Client: The target is a CUB domain from the Drosophila melanogaster cubilin homolog: CGGKLTARNGVIESPNYPLNYPAHSRCEWQVEVSQHHQIVFEMADLNLESGYDCNWDYLEAYDLTEDDTEGERLFKVCGDETEDDKLLSSSSNMAVVRFISDDSVSKKGFRLHFHES

The starting binder is a nanobody, numbered sequentially along its chain: EVQLVESGGGLVQAGGSLRLSCAASGFTVSDYIMTWYRQAPGKEREWVAAIFVFGRANYADSVKGRFTISRDNSKNTVYLQMNSLKPEDTAVYYCNVGLARGGGVSEEYWGQGTQVTVSS

Predicted complex (target, then binder):
């Protein structure tokens, strides 16, 4: 799971979505949109195991620079709550998205949309 | 089979209005972010507007306040209402979607485009 996604408009899903995600997932997507644009994310579906500070199963994203240095955290989420009045944007045309699951309860997972802005 | 078919382009005087349609088949428009792009002769393809899964819209600064993106889920169609058109809006307009293809793969689809020409 994971890899480099070069697209203007796309979707990232947990492994097996909409079936339950595997335990011990370590997925990383590098997202790149057109130069001089930013990436805007929309969480269309979220159903991850809840935990204190999202320490068990979580989806997170960071700004990414051209030298693959990670910058600001854009979000870190778990559980099943989405914030449809808050759009999350990168500062540049690159971001990294990570999905981590532990060795216990698995759920439906997530569906994360992105487009360049 | 996924298809996007744009229509509604044409020749219009500056200050006029046009409404573009993007009829989709092979997927449900309300399940994905749908976007409009445009490409003027000799220029790179430029993002214009997006409508999010939950219905919120986002616009390029150059069109904000003049263009409105919307969708009709019963017709599986996305629209771009273009008001107060300027000669610099002259371009081929494309709709675009990125679909999930299983296995964590996403694939982009584009329509054939519809020409908009704004005369001064």
């Amino acid at each position: 799971c994971g890899g480099k996604l070069t697209a203007r408009n796309g979707v990232i899903e947990s492994p097996n979505y909409p079936l339950n995600y595997p335990a011990h997932s370590r997925c990383e997507w590098q997202v790149e949109v057109s130069q001089h644009h930013q990436i805007v994310f929309e969480m269309a579906d979220l159903n991850l195991e809840s935990g204190y500070d999202c320490n068990w199963d979580y989806l997170e994203a960071y700004d990414l620079t051209e030298d693959d240095t990670e910058g600001e955290r854009l979000f870190k989420v778990c559980g099943d709550e989405t914030e449809d009045d808050k759009l999350l944007s990168s500062s540049s045309n690159m971001a990294v998205v990570r999905f981590i699951s532990d060795d216990s309860v698995s759920k439906k997972g997530f569906r994360l949309h992105f487009h360049e802005s | 089979e996924v298809q996007l078919v744009e229509s509604g382009g044409g020749l219009v005087q500056a200050g006029g209005s046009l409404r573009l349609s993007c009829a989709a088949s092979g997927f449900t428009v309300s399940d994905y972010i749908m976007t409009w792009y445009r490409q003027a002769p000799g220029k790179e393809r430029e993002w214009v507007a997006a409508i999010f899964v939950f219905g919120r819209a986002n616009y390029a600064d150059s069109v904000k306040g003049r263009f409105t993106i919307s969708r009709d889920n019963s017709k599986n169609t996305v629209y771009l209402q273009m008001n107060s058109l300027k000669p610099e809006d002259t371009a081929v307009y494309y709709c675009n979607v990125g679909l999930a293809r299983g296995g964590g793969v996403s694939e982009e689809y584009w329509g054939q485009g519809t020409q908009v020409t704004v005369s001064s």

How does it sit?

Consultant: Every structure and binding outcome here is a computational prediction, with no assay behind it. The binder lies across the target's strands. In CDR1, Tyr32 and Ile33 cover target Val11, Arg111, His113 and His115, while CDR2 meets Glu42 and its neighbours. CDR3 runs along the target from Ala7 to Glu13, and the framework touches Arg8 and His115 to Ser117.

Client: The first step is S106T, in CDR3. Is it an improvement?

Consultant: Yes, a predicted improvement, and it becomes the running best. Thr106 keeps serine's hydrogen bond to the target's Val11 backbone and adds packing on Gly10, plausibly through its extra methyl. Binder Asn58 loses its bond to Ser117.

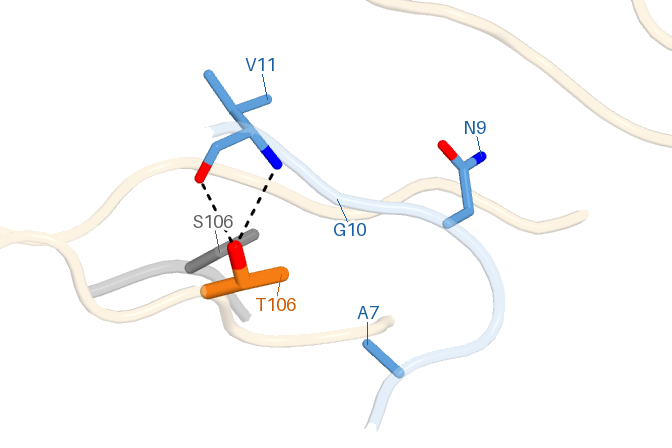
S106T near target Asn9, Gly10 and Val11, with the old side chain gray, the new one orange and target residues blue. Only one of the repeated predictions is pictured each time, with dashes for its possible hydrogen bonds; some don't hold up in repeat predictions, and the text doesn't count them.

Client: Does N96G with T106E weaken the interaction?

Consultant: Yes, predicted binding falls sharply, with no reliable pose. Glycine cannot supply Asn96's side-chain hydrogen bond to target Asn9, and glutamate brings a long, charged side chain up against Gly10 and Val11. Either could be responsible.

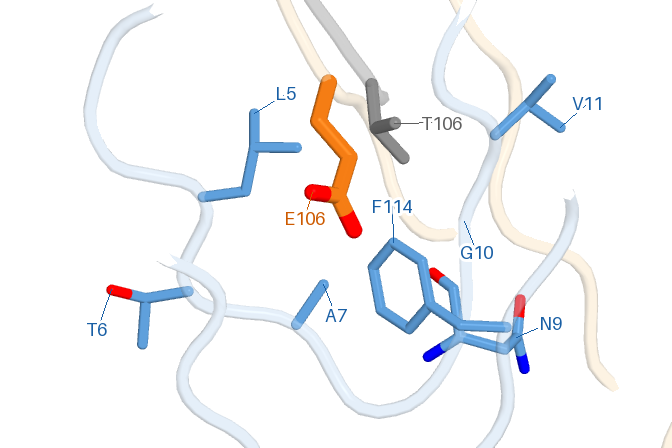
T106E near target Asn9, Gly10 and Val11.

Client: Does N58R, in CDR2, leave binding better or worse?

Consultant: Better, as modelled, so it is carried forward. Both residues only graze the target, near Val40 and Ser117. Elsewhere, binder Thr35 gains a hydrogen bond to His115 and Arg56 packs on Asp85, while some other packing goes. The benefit may be indirect.

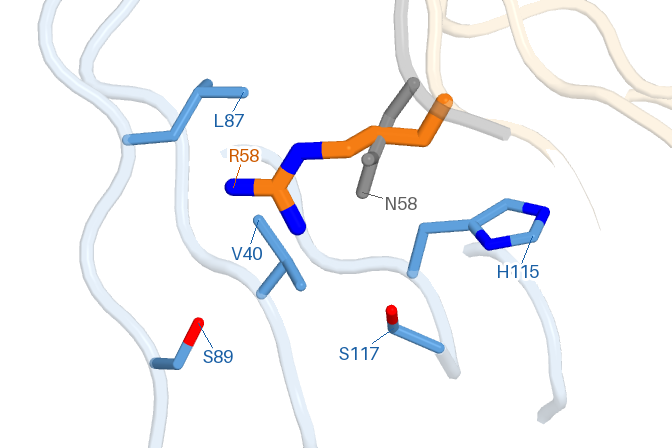
N58R near target Val40, Leu87 and Ser117.

Client: Does V53L with T106S improve on the running best?

Consultant: No, it is predicted to be a long way behind. Leu53 keeps the backbone bond to target Glu42 and reaches Ala44, but binder Ala50 and Phe52 come off His115, and Ser106 loses the bond to Val11. The larger leucine may displace CDR2, though the mutations are not separated here.

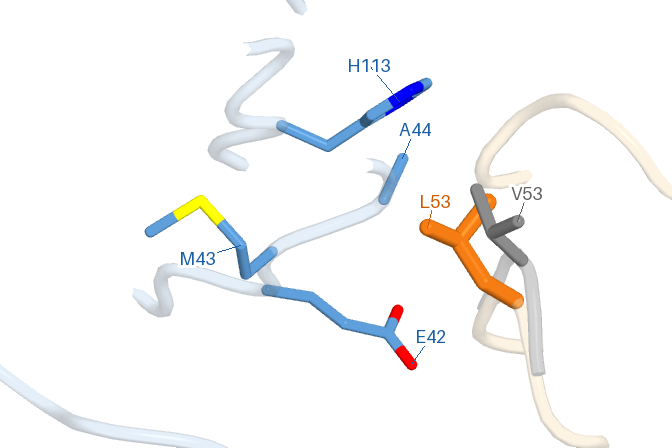
V53L near target Glu42, Ala44 and His113.

Client: Does I33V, in CDR1, weaken the interaction?

Consultant: Yes, heavily, in the prediction. Valine retains the backbone bond to target Asn9 and the packing on His113 and His115, so the contacts don't explain it. Perhaps isoleucine's extra carbon fills the space more snugly.

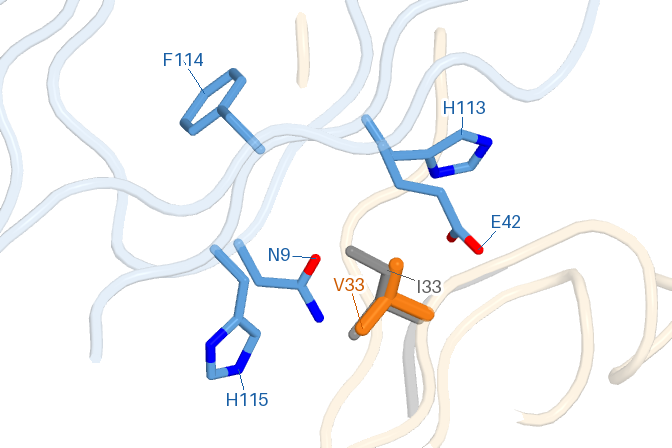
I33V near target Asn9, His113 and His115.

Client: Is binding better or worse with G98K, in CDR3?

Consultant: Far worse by prediction, and no dependable pose emerges. Gly98 only brushes target Asn9 and Val11. There may be no room for a side chain, or the loop may need glycine's flexibility.

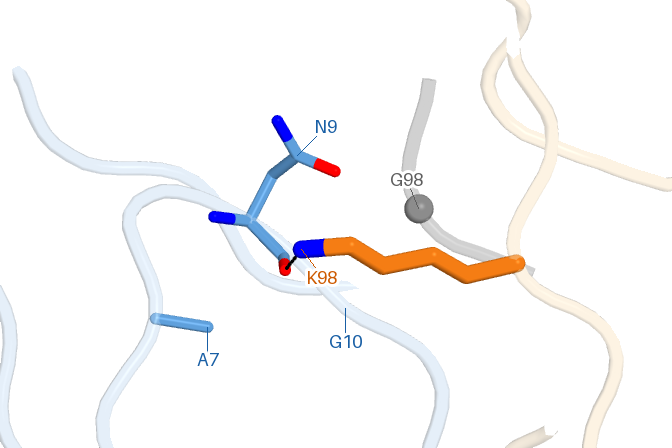
G98K near target Ala7, Asn9 and Gly10.

Client: Is V53Y an improvement?

Consultant: No, it is a large computed setback. Tyrosine keeps the backbone bond to target Glu42 but swaps packing there for Ala44. Binder Asp31 and Arg58 gain hydrogen bonds, yet Tyr32 loses its bond to Arg111 and its packing on His113. The bulky ring seems to unsettle neighbouring CDR1.

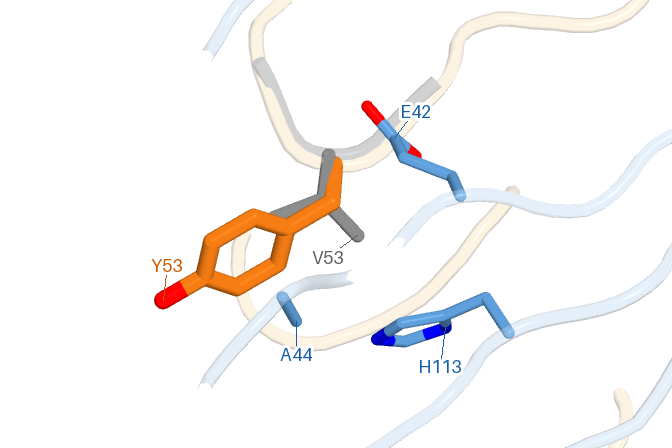
V53Y near target Glu42, Ala44 and His113.

Client: Does F52H with T106S weaken the interaction?

Consultant: No, the predicted interaction tightens, and this pair joins N58R in the running best. His52 gives up phenylalanine's packing on target Val40 and Leu87, stays against Glu42 and His115, and hydrogen bonds to His115 as binder Thr35 lets go of it. Ser106 holds the Val11 backbone and packs on Gly10 and Val11. A polar ring plausibly suits this polar patch, but neither mutation can take sole credit.

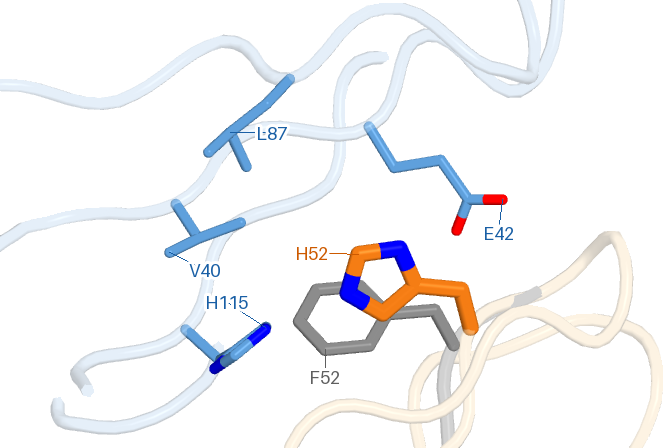
F52H near target Val40, Glu42, Leu87 and His115.

Client: Does R58Y leave binding better or worse?

Consultant: Neither; predicted binding is about equal, so Arg58 stays. Tyrosine rests on target Leu87, as arginine now does, which suggests that the positive charge is dispensable.

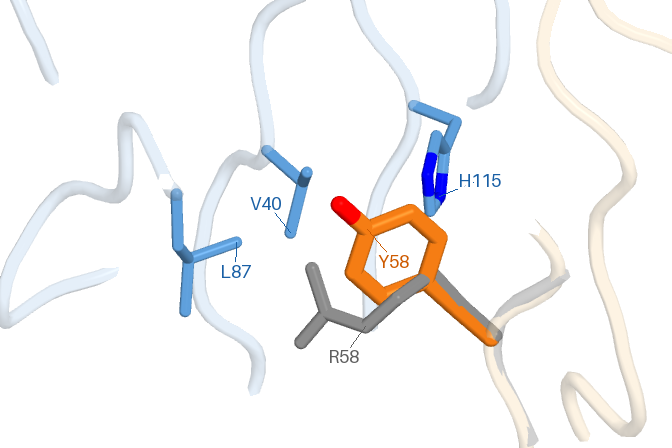
R58Y near target Val40, Leu87 and His115.

Client: Is G104N, in CDR3, an improvement?

Consultant: No, it is on par in the prediction and is not kept. Glycine hardly meets the target, whereas asparagine packs on Cys1 and Trp29 and hydrogen bonds to Trp29 and the Gly2 backbone. Binder Arg56 loses its bond to the Asp85 backbone, which may offset that.

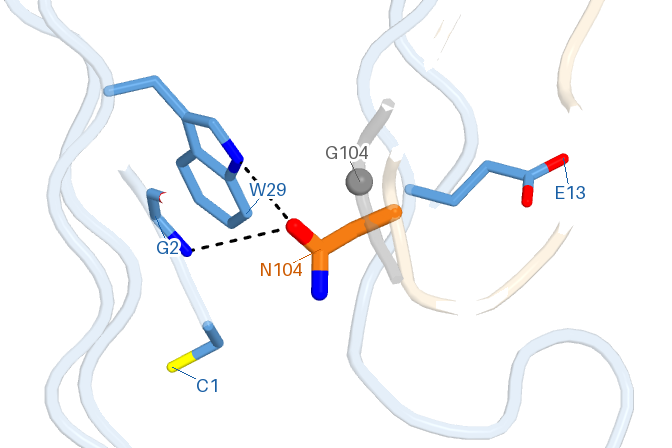
G104N near target Cys1, Gly2 and Trp29.

Client: Does R58I with N96Q weaken the interaction?

Consultant: No, computed binding is essentially unaffected, and the running best stands. Ile58 only skims target Leu87, and a little packing is lost elsewhere. Gln96 preserves the hydrogen bond to Asn9 and packs on it, so a longer amide appears acceptable.

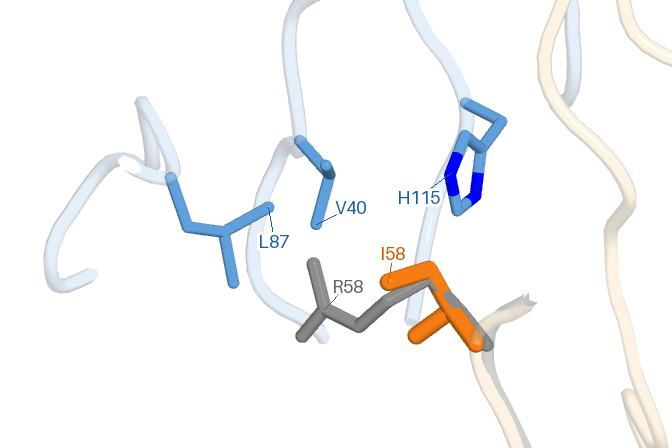
R58I near target Val40, Leu87 and His115.

Client: Is binding better or worse with V53L and F54Y together?

Consultant: Worse, as predicted. Leu53 makes the same contacts as valine. Tyr54 stays on target Asp84 but loses phenylalanine's packing on Ala44 and backbone bond to Glu42. Binder His52 gains a bond to Glu42, apparently without making up the loss. Either mutation could contribute.

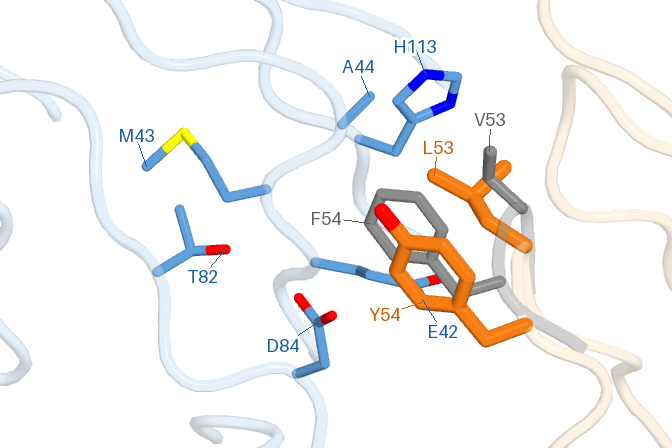
V53L and F54Y near target Glu42, Ala44, Asp84 and His113.

Client: Does Y32R with R56K improve on the running best?

Consultant: No, predicted binding drops steeply and the pose is uncertain. Tyr32 packs on target Val11, Arg111 and His113 and hydrogen bonds to Arg111, which an arginine might repel. Lysine may also fail to reproduce Arg56's bonds to the Asp84 and Asp85 backbone.

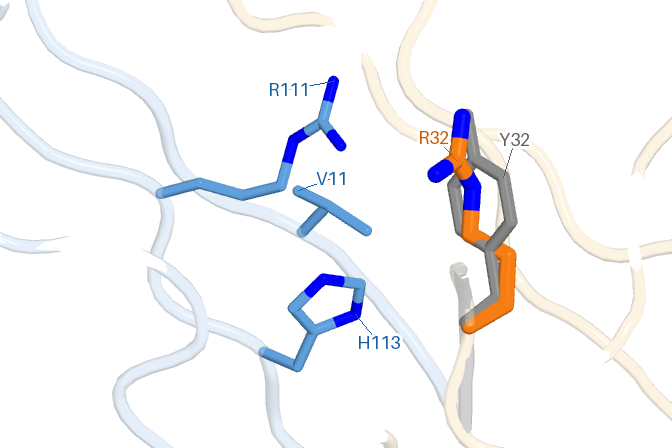
Y32R near target Val11, Arg111 and His113.

Client: Does T35L with G98L weaken the interaction?

Consultant: Yes, greatly, in the model, which finds no trustworthy pose. Binder Thr35 and Gly98 both lie lightly against target Asn9, and leucines may overcrowd the space. That would fit G98K, though T35L could share the blame.

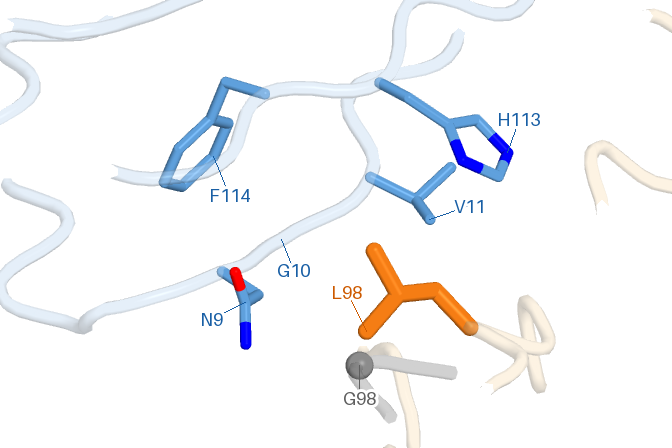
G98L near target Asn9, Gly10 and Val11.

Client: Do A50K and G102K leave binding better or worse?

Consultant: Much worse by prediction, without a convincing pose. Binder Ala50 sits against target His115, where lysine probably cannot fit. Gly102 has no lasting target contact, but replacing it could reshape CDR3.

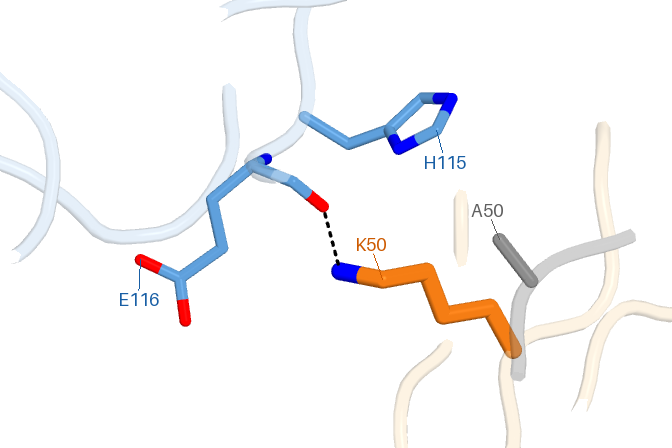
A50K near target His115 and Glu116.

Client: Is H52P with G98D an improvement?

Consultant: No, it is a major predicted decline, and the placement is unreliable. Proline cannot make His52's hydrogen bond to target His115 and may distort CDR2. Aspartate puts a charge in the apparently tight space by Asn9. Their effects cannot be separated.

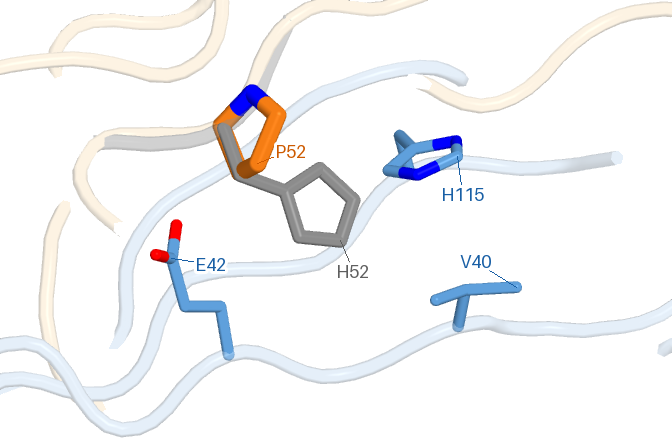
H52P, laid onto the earlier design's pose, near target Val40, Glu42 and His115.

Client: Does Y32M weaken the interaction?

Consultant: Yes, the modelled interaction is far weaker. Methionine keeps the packing on target His113 but loses Val11 and Arg111, hydrogen bond included, and the binder sheds packing elsewhere. This site seems to need tyrosine's broad ring, its hydroxyl, or both.

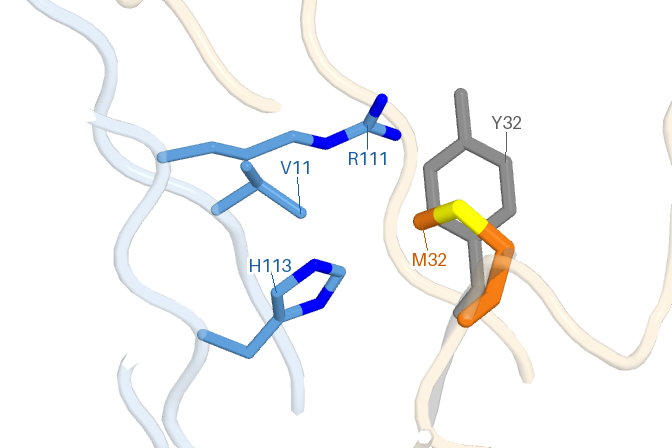
Y32M near target Val11, Arg111 and His113.

Client: Which design is best overall?

Consultant: The one carrying F52H and N58R, with position 106 back to serine. It is predicted to bind far better than the start, with a confidently modelled interface: EVQLVESGGGLVQAGGSLRLSCAASGFTVSDYIMTWYRQAPGKEREWVAAIHVFGRARYADSVKGRFTISRDNSKNTVYLQMNSLKPEDTAVYYCNVGLARGGGVSEEYWGQGTQVTVSS

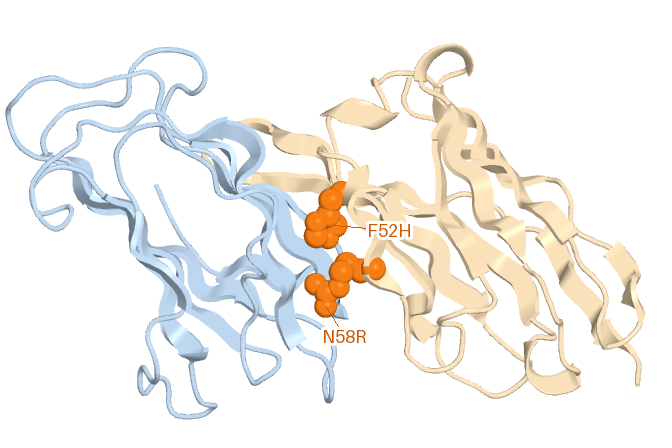
The final complex, with the target pale blue, the binder pale orange and side chains that differ from the start as orange spheres.

Client: What does this target want from a binder?

Consultant: The predictions favor Tyr32 across target Val11, Arg111 and His113, with Ile33 against His113 to His115. In CDR2 they favor a small Ala50 and a hydrogen-bonding His52 at target His115, a compact Val53 and Phe54 holding Glu42 through their backbones, and Arg56 reaching the Asp84 loop. Several of these preferences rest on paired mutations.

In CDR3 they favor an amide at 96 for target Asn9, glycine at 98, and serine or threonine at 106 for the Val11 backbone. Binder Tyr37, Trp47, Glu108 and Trp110 also carry the interface, but are never varied. Arginine, tyrosine and isoleucine all seem acceptable at 58, as does asparagine at 104.

The predictions argue against losing Tyr32, shortening Ile33, enlarging Val53 or replacing Gly98 and, less certainly, against long, charged side chains at 50 or 106.